The target was the molybdenum cofactor biosynthesis protein MoaE from a Schekmanbacteria bacterium.

Target sequence: MGDFDMYKITKEDIDINEIIKKVASERAGAIVTFLGVTRAIDEGDERRISYLDYDAYPEMAEEQMKKIGEEAKSKFKIAEVCVYHKIGRVNVGEASVGIAVSSPHREDGFLACKYIIDRIKEITPIWKKEVWEGGEQWKGKE

Starting minibinder sequence: MYEKKQLGDIAYLFKNAKKFYEFTPNEEEVDGERKKIYKVVIYEKINGSWNVVAVEKTEDKEEYKKVIKEVEEIFKKEDQ

The two are predicted to dock like this:
Amino acid sequence: MGDFDMYKITKEDIDINEIIKKVASERAGAIVTFLGVTRAIDEGDERRISYLDYDAYPEMAEEQMKKIGEEAKSKFKIAEVCVYHKIGRVNVGEASVGIAVSSPHREDGFLACKYIIDRIKEITPIWKKEVWEGGEQWKGKE
Amino acid sequence: MYEKKQLGDIAYLFKNAKKFYEFTPNEEEVDGERKKIYKVVIYEKINGSWNVVAVEKTEDKEEYKKVIKEVEEIFKKEDQ
């Protein structure tokens, strides 16, 4: 129960300020954040993206995000981890994923934050559909 | 019972709410180059929790498609 508040699949817009508050800790001197944001243009792609449409298996995705957060806590000197991932439509310029990591010192916070997003893209059952004028295509975890 | 969801080159196969195979294309850096990698992540539900038990990767799209079909055929036979 308590861990779903720190690792959530949601249809709501990502509120980074909520995520930052959840990782506040008396022992943390740093908070590191990551936002995965929808871009319209990708190098080497001719198509201009209108929006992304994310889907997931929410219970499984939340379980995997929690396990990744615990991996990060075991690997790095950090205090708290919070990860929200949006499903449904994410417009250009909007965030699909928000991560915050609190830590005593900044270096492990940066390392853990990178580890977490890389692992999420490796193993969580979250996928996206790219939508452009005239078409759409399901893509993998990127 | 098994369930399959196919979305282009992405495939998901569930078996008996205990096994889940996630097939996804991706791009990864291999020896300094961005390459298309086809990946399967295998999960098992153990004591009420989903655990990753294997991750397999290939650059061979035809092998990837073949494995999807083979896993589906195995799941179909186990349902009989």
């Amino acid at each position: 129960m308590g861990d779903f508040d720190m690792y959530k699949i949601t249809k709501e817009d990502i509120d980074i300020n909520e995520i930052i508050k959840k990782v506040a800790s008396e022992r943390a001197g740093a908070i590191v954040t990551f936002l995965g944001v929808t871009r319209a243009i990708d190098e080497g792609d001719e198509r201009r993206i209108s929006y992304l449409d994310y889907d997931a298996y929410p219970e499984m995705a939340e379980e995997q995000m929690k396990k990744i957060g615990e991996e990060a806590k075991s690997k790095f000197k950090i205090a708290e981890v919070c990860v929200y991932h949006k499903i449904g439509r994410v417009n250009v310029g909007e965030a699909s994923v928000g991560i915050a990591v609190s830590s005593p010192h900044r270096e492990d916070g940066f390392l853990a934050c990178k580890y977490i997003i890389d692992r999420i893209k490796e193993i969580t059952p979250i996928w996206k559909k790219e939508v452009w004028e005239g078409g759409e295509q399901w893509k993998g975890k990127e | 019972m098994y369930e399959k969801k196919q979305l282009g080159d992405i495939a998901y196969l569930f078996k008996n709410a205990k096994k889940f195979y996630e097939f996804t294309p991706n791009e990864e850096e291999v020896d300094g180059e961005r390459k298309k990698i086809y990946k399967v992540v295998i999960y098992e539900k153990i004591n009420g929790s989903w655990n990753v038990v294997a991750v397999e990767k290939t650059e061979d799209k035809e092998e990837y498609k073949k494995v999807i079909k083979e896993v589906e055929e195995i799941f179909k036979k186990e349902d009989q």

Every structure and binding outcome described here was predicted by computation, and none was measured.

The first design carried V55I, on the binder's fifth strand, where valine only grazed the target's Glu122 and Ile123. The modelled interface was essentially unchanged in quality, and the starting sequence remained the working design. With its extra carbon, isoleucine rested against Glu122, but a little more contact with a charged, flexible side chain was probably worth little.

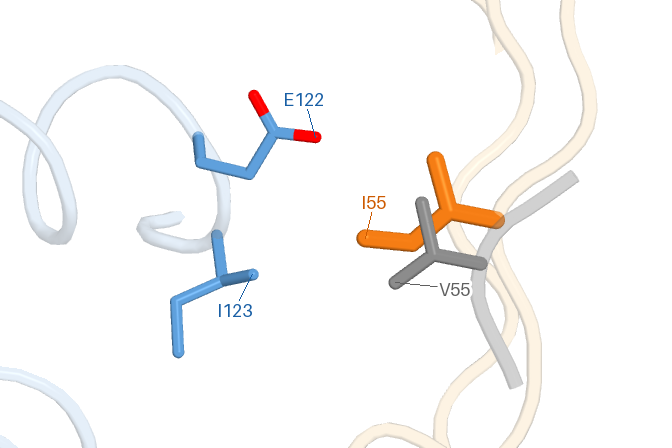
V55I beside the target's Glu122 and Ile123, with the old side chain in gray, the new one in orange and target residues in blue. Here and below, any dashes link polar atoms that lie close in one sampled model; some don't hold up in repeat predictions, and the text doesn't count them.

Y12F removed the hydroxyl from a second-strand tyrosine that lay against the target's Trp127. The modelled interface improved greatly, and this became the working design. Phe12 kept Trp127 and added the target's Tyr57, while the binder's Ile10 also reached Trp127. A hydroxyl is costly to bury without a hydrogen-bond partner, so the plain ring probably settled more easily against these two aromatics.

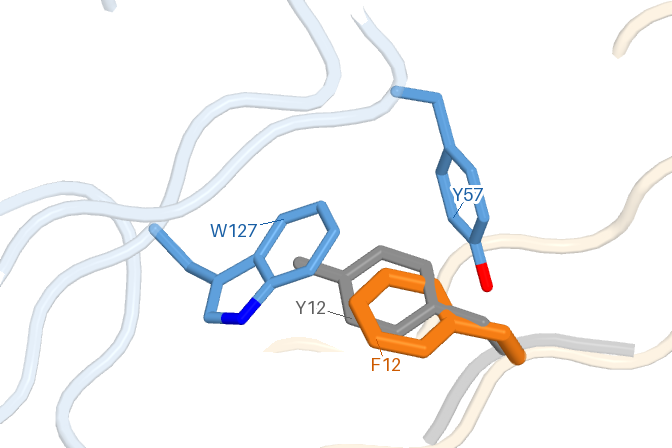
Y12F with the target's Tyr57 and Trp127.

Next came A11V/N51D/V55I. Ala11, on the binder's second strand, had no consistent partner; on the fifth, Asn51 hydrogen-bonded to the target's Lys67 and Val55 skimmed its Glu122 and Ile123. The combination was expected to enhance affinity, and all three edits were carried forward. Val11 stayed clear of the target, Asp51 formed a salt bridge with Lys67, and Ile55 leaned on Glu122. The binder's Asn26 and Glu27 also gained hydrogen bonds to the backbone of the target's Glu142. The new charge pair was a tempting explanation, but no single edit could be credited.

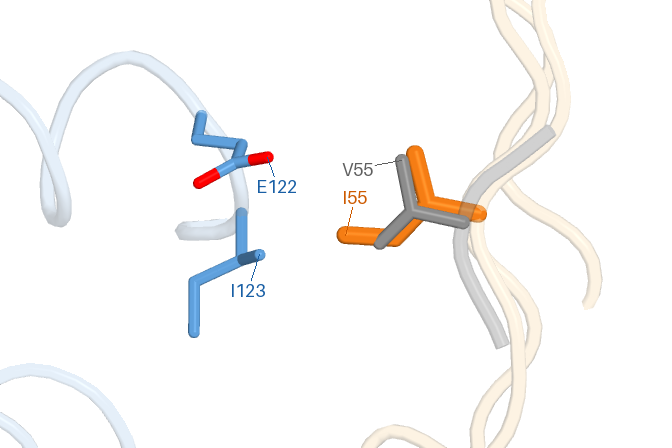
The V55I edit, shown with Glu122 and Ile123 of the target.

On the binder's fourth strand, K39T replaced a lysine that hydrogen-bonded to the backbone of the target's Lys121 and Glu122. The edit was computed to be neutral and was not kept. Thr39 made no lasting contact, while the binder's third strand traded partners around the target's Gly140 and Lys141. Either the lysine's bonds contributed little or those adjustments made up for them.

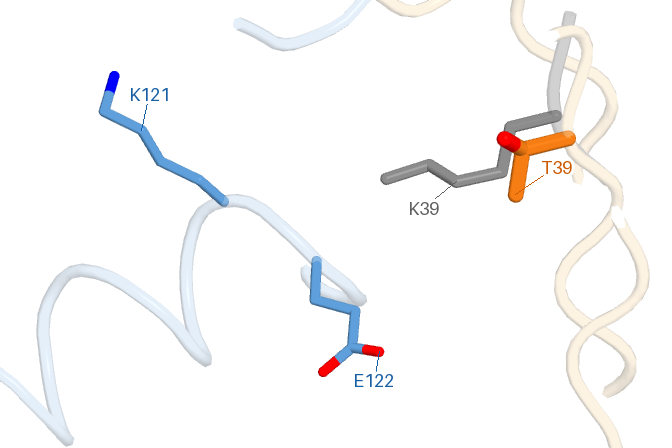
K39T near the target's Lys121 and Glu122.

F12W/P25L/K39L altered three binder positions: Phe12, against the target's Tyr57 and Trp127; third-strand Pro25, whose backbone paired with that of the target's Gly140; and Lys39, with its bonds to the target's backbone. The modelled interface deteriorated sharply, and the working design stood. Trp12 touched Trp127 but not Tyr57, the backbone bond from Leu25 went to the target's Lys141, and Leu39 lay against that same lysine. The binder's Leu7 and Ile10 both lost Trp127. The larger indole may have crowded the aromatic patch, although the shifted backbone pairing could equally have been responsible.

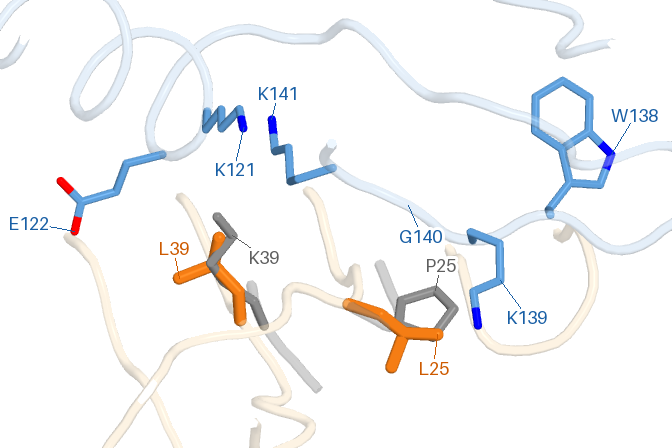
P25L and K39L with the target's Lys121, Glu122 and Trp138 through Lys141.

E27K reversed a charge on the third strand. The binder's Glu27 had a salt bridge to the target's Lys139, a backbone bond to its Glu142, and a like-charged neighbor in its Asp42. No real change in affinity was expected, so glutamate stayed. Lys27 retained the backbone bond but now sat near the positive Lys139. Relieving one repulsion while creating another may have evened out, or these charges may have been too exposed to matter much.

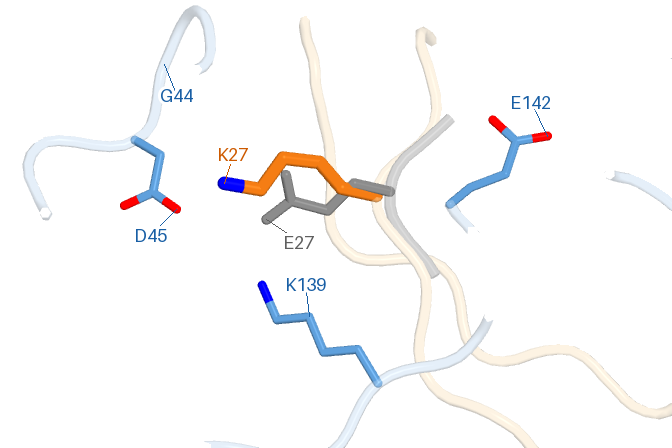
E27K among the target's Gly44, Asp45, Lys139 and Glu142.

In the first strand, L7M exchanged a leucine that contacted the target's Trp127 and Trp138. The modelled interface neither improved nor deteriorated, and leucine was retained. Met7 reached both tryptophans, which suggested that either medium-sized hydrophobic side chain could cover them.

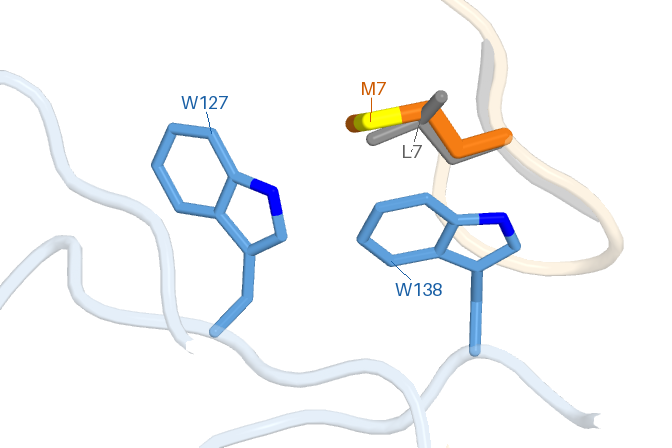
L7M alongside the target's Trp127 and Trp138.

V52I enlarged a fifth-strand valine seated against the target's Ile123. This was computed to be strongly unfavorable and was discarded. Though larger, Ile52 made only marginal contact with Ile123, and distant contacts went too: the binder's Ile10, Phe14 and Glu22 lost the target's Trp127, Met60 and Pro125, respectively. The site probably had no room for another carbon, so that accommodating one displaced the sheet.

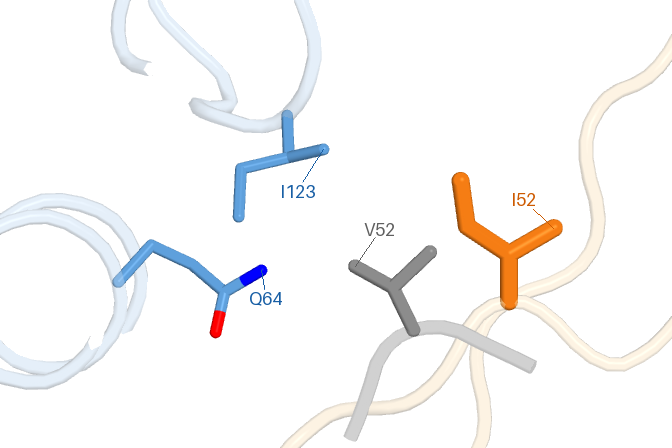
V52I with Gln64 and Ile123 of the target.

N26E changed a third-strand asparagine that lay against the target's Glu142 and hydrogen-bonded to its backbone. The edit was expected to reduce affinity, and the working design kept asparagine. Glu26 lost both interactions and merely brushed the target's Lys121 and Lys141. A glutamate side chain cannot donate a hydrogen bond as an amide can, and its charge was probably unwelcome beside Glu142.

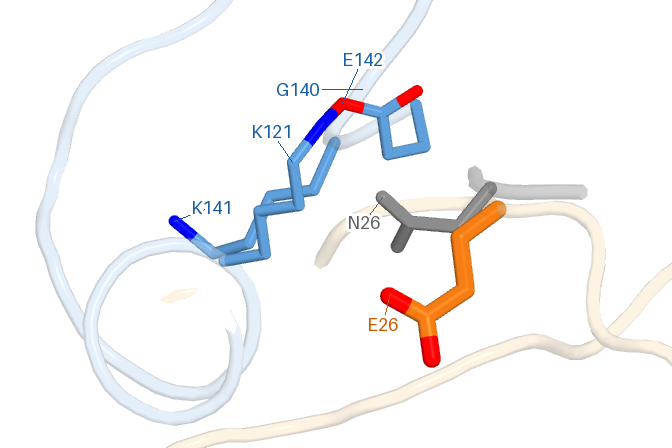
N26E with the target's Lys121, Gly140, Lys141 and Glu142.

In F14N/R34D/K39L, the binder's second-strand Phe14 had covered the target's Tyr57 and Met60, fourth-strand Arg34 had just reached the target's Asp42, and Lys39 had bonded to the target's backbone at Lys121 and Glu122. The modelled interface deteriorated severely, and none of the edits was kept. Asn14 and Asp34 found no stable partners, Leu39 met the target's Lys141, and the binder's Ile10 came away from the target's Trp127, Trp138 and Lys139. Loss of the aromatic ring was a plausible cause, though this design did not isolate it.

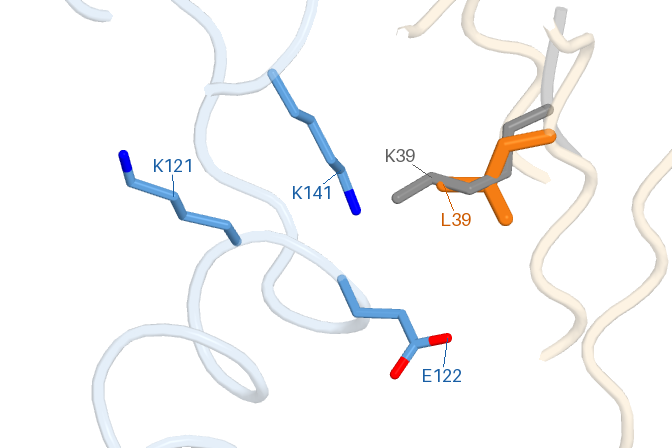
The K39L edit with the target's Lys121, Glu122 and Lys141.

E27D/Y43L/D51N involved the binder's Glu27 and Asp51, salt-bridged to the target's Lys139 and Lys67, and its fourth-strand Tyr43, which rested on the target's Gln64. Predicted affinity stayed about level, and the working design was unchanged. Asp27 preserved the bridge to Lys139, Leu43 still touched Gln64, and Asn51 returned to a hydrogen bond with Lys67. Each replacement seemed to do much the same job as its predecessor. Unless opposing effects cancelled, neither the charge at position 51 nor the ring at 43 was essential.

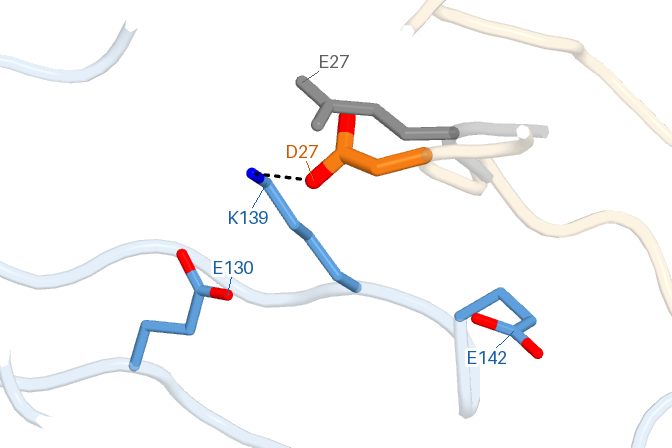
The E27D edit with the target's Glu130, Lys139 and Glu142.

V52P put proline in place of the fifth-strand valine that contacted the target's Ile123. It was computed to be highly unfavorable and was dropped. The binder could not be placed reliably on the target, leaving no new contacts to interpret. Proline lacks a backbone amide hydrogen and restricts the chain's geometry, so it may have disrupted the strand itself.

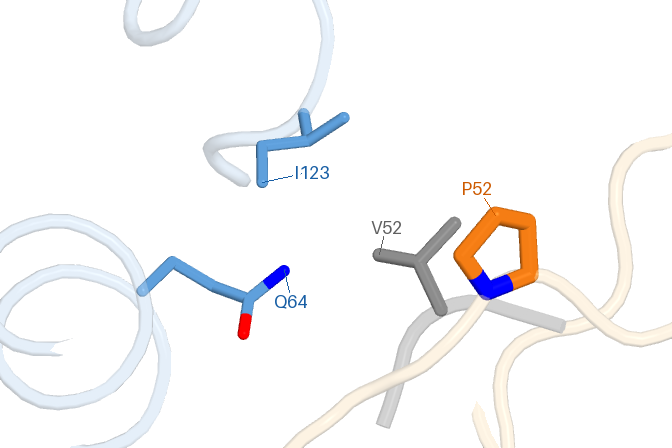
V52P near the target's Gln64 and Ile123.

With Y43W, tryptophan replaced the fourth-strand tyrosine lying on the target's Gln64. The edit was expected to reduce affinity greatly, so tyrosine remained. Trp43 contacted the target's Met60 and Ile123 instead, while the binder's Glu22 left the target's Pro125 and the binder's Pro25 lost its backbone bond to the target's Gly140. Since leucine had been tolerated here alongside other edits, excess bulk was the likely problem, with the indole levering the sheet out of position.

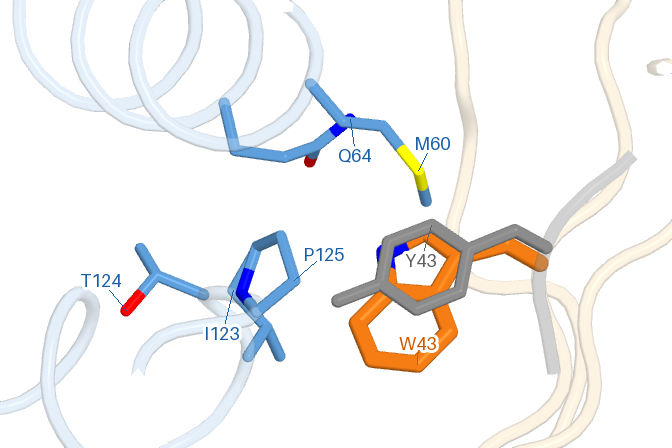
Y43W among the target's Met60, Gln64, Ile123, Thr124 and Pro125.

F14L changed only the second-strand phenylalanine spanning the target's Tyr57 and Met60. The modelled interface deteriorated markedly, and the edit was set aside. Leu14 held no persistent contact with the target, and the binder's Asn26 and Glu27 lost interactions with the target's Glu142 and Lys139. Neither asparagine nor leucine had engaged the target from this position, suggesting that hydrophobicity alone was insufficient and that the ring's reach and flat face mattered.

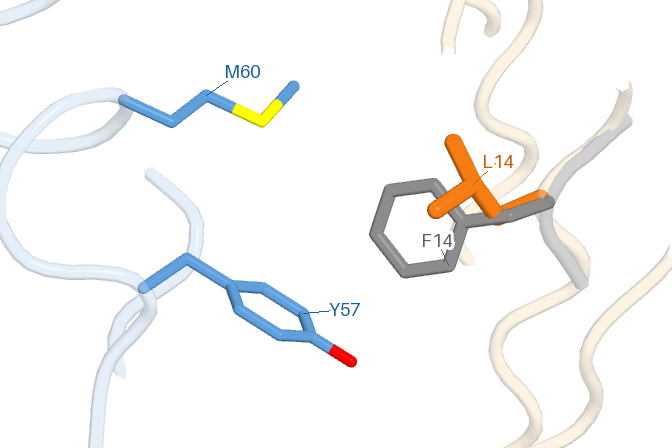
F14L with the target's Tyr57 and Met60.

I10K/K36V/Y43A replaced the binder's second-strand Ile10, which touched the target's Trp127, Trp138 and Lys139, and two of its fourth-strand residues: Lys36, with no regular partner, and Tyr43, on the target's Gln64. Together the edits were computed to be very unfavorable, and none was adopted. Lys10 kept only Trp127, while Val36 and Ala43 made no sustained contact. Putting a charge among tryptophans and near a lysine was probably costly, but so might have been the space left by alanine.

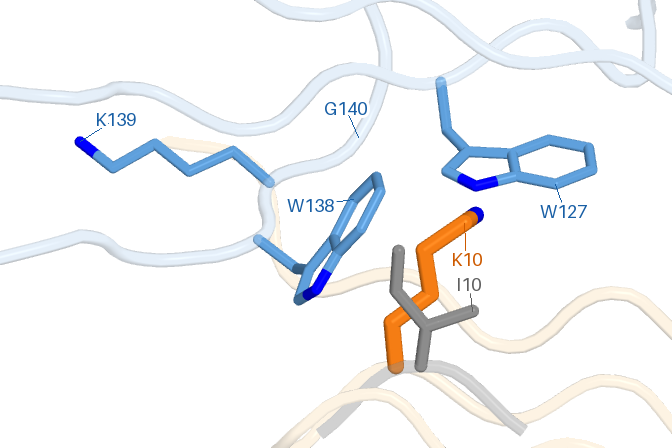
The I10K edit with the target's Trp127, Trp138, Lys139 and Gly140.

G8V added a side chain in the loop between the binder's first two strands, where glycine lightly touched the target's Trp138. This was expected to reduce affinity and was not carried forward. Val8 made no more of that contact than glycine had, and the binder's Asn26 and Glu27 each lost an interaction with the target's Glu142. The local contacts did not explain the result; the turn may have needed a backbone conformation that valine adopts poorly.

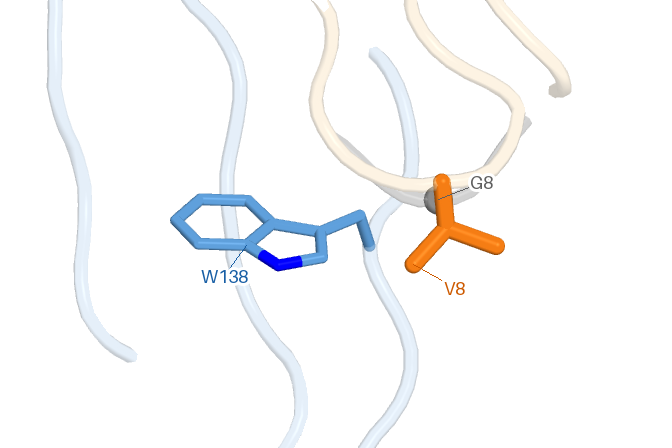
G8V beside the target's Trp138.

E22D shortened a third-strand glutamate that lay along the target's Pro125. The modelled interface deteriorated, leaving the working design as it was. Asp22 gained a salt bridge to the target's Lys141 but gave up Pro125, and the binder's Pro25 and Asn26 lost their hydrogen bonds to the target's backbone. The charge pair apparently did not repay the loss of nonpolar contact and backbone bonding.

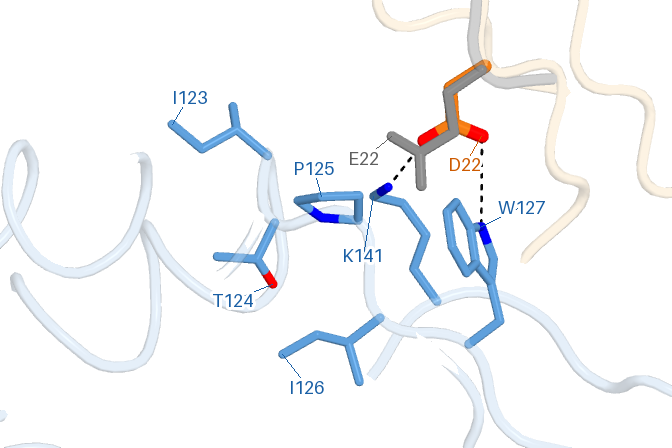
E22D with the target's Ile123 through Trp127, and its Lys141.

E22F swapped that same glutamate, on the target's Pro125, for phenylalanine. The edit was computed to be favorable and entered the working design. Phe22 kept Pro125 and also reached the target's Trp127. The binder's Tyr43 regained the target's Met60 as the binder's Phe14 lost it, and the binder's Asn26 let go of the target's Glu142. Taken with the aspartate result, this suggested that the position faced a nonpolar surface, which glutamate's methylenes had partly covered and a ring covered better.

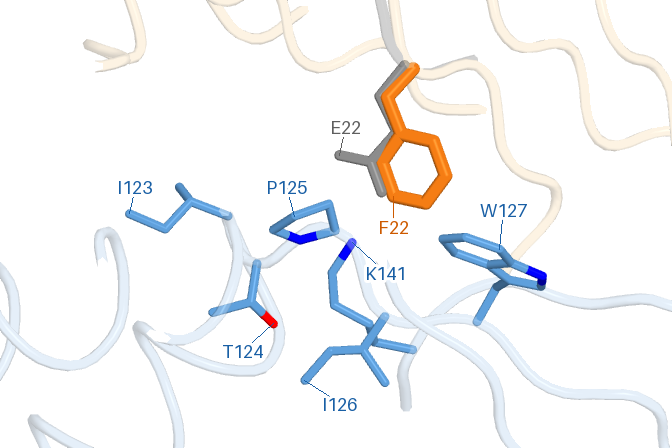
E22F with the target's Pro125, Trp127 and neighboring residues.

That design was the best overall. It carried A11V/Y12F/E22F/N51D/V55I, and its interface was confidently predicted and greatly improved over that of the start.

Final minibinder sequence: MYEKKQLGDIVFLFKNAKKFYFFTPNEEEVDGERKKIYKVVIYEKINGSWDVVAIEKTEDKEEYKKVIKEVEEIFKKEDQ

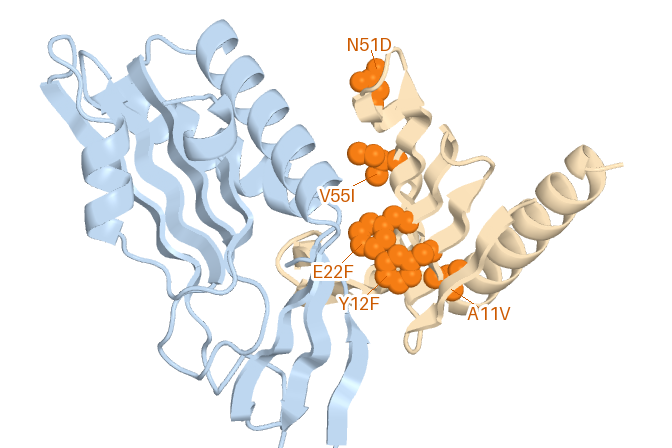
The whole final complex, with the target in pale blue, the binder in pale orange and side chains that differ from the start as orange spheres.

Against this target, the predictions favored a sheet presenting a closely fitted hydrophobic face to the target's Tyr57, Met60, Pro125, Trp127 and Trp138. Phenylalanine was the best residue tried at binder positions 12, 14 and 22, and the binder's Phe20, never edited, also covered Tyr57 and Met60. Aliphatic side chains at binder positions 7 and 10 lay over the tryptophans, with methionine serving as well as leucine at 7. Near the target's Gln64 and Ile123, size appeared decisive: the models preferred valine at binder position 52, and tyrosine, or perhaps leucine, at 43.

Around that core, the favored design kept its Gly8 and Asn26, along with the backbone bond between its Pro25 and the target's Gly140. Salt bridges ran from the binder's Glu27, Arg34, Asp51 and Lys57 to the target's Lys139, Glu142, Lys67 and Glu122, respectively, although those from positions 27 and 51 appeared dispensable. The predictions argued against extra bulk at binder positions 43 and 52, proline at 52, valine at 8, glutamate at 26, aspartate at 22 and removal of the ring at 14. Lysine at 10 and tryptophan at 12 were also suspect, though each was tried only together with other edits.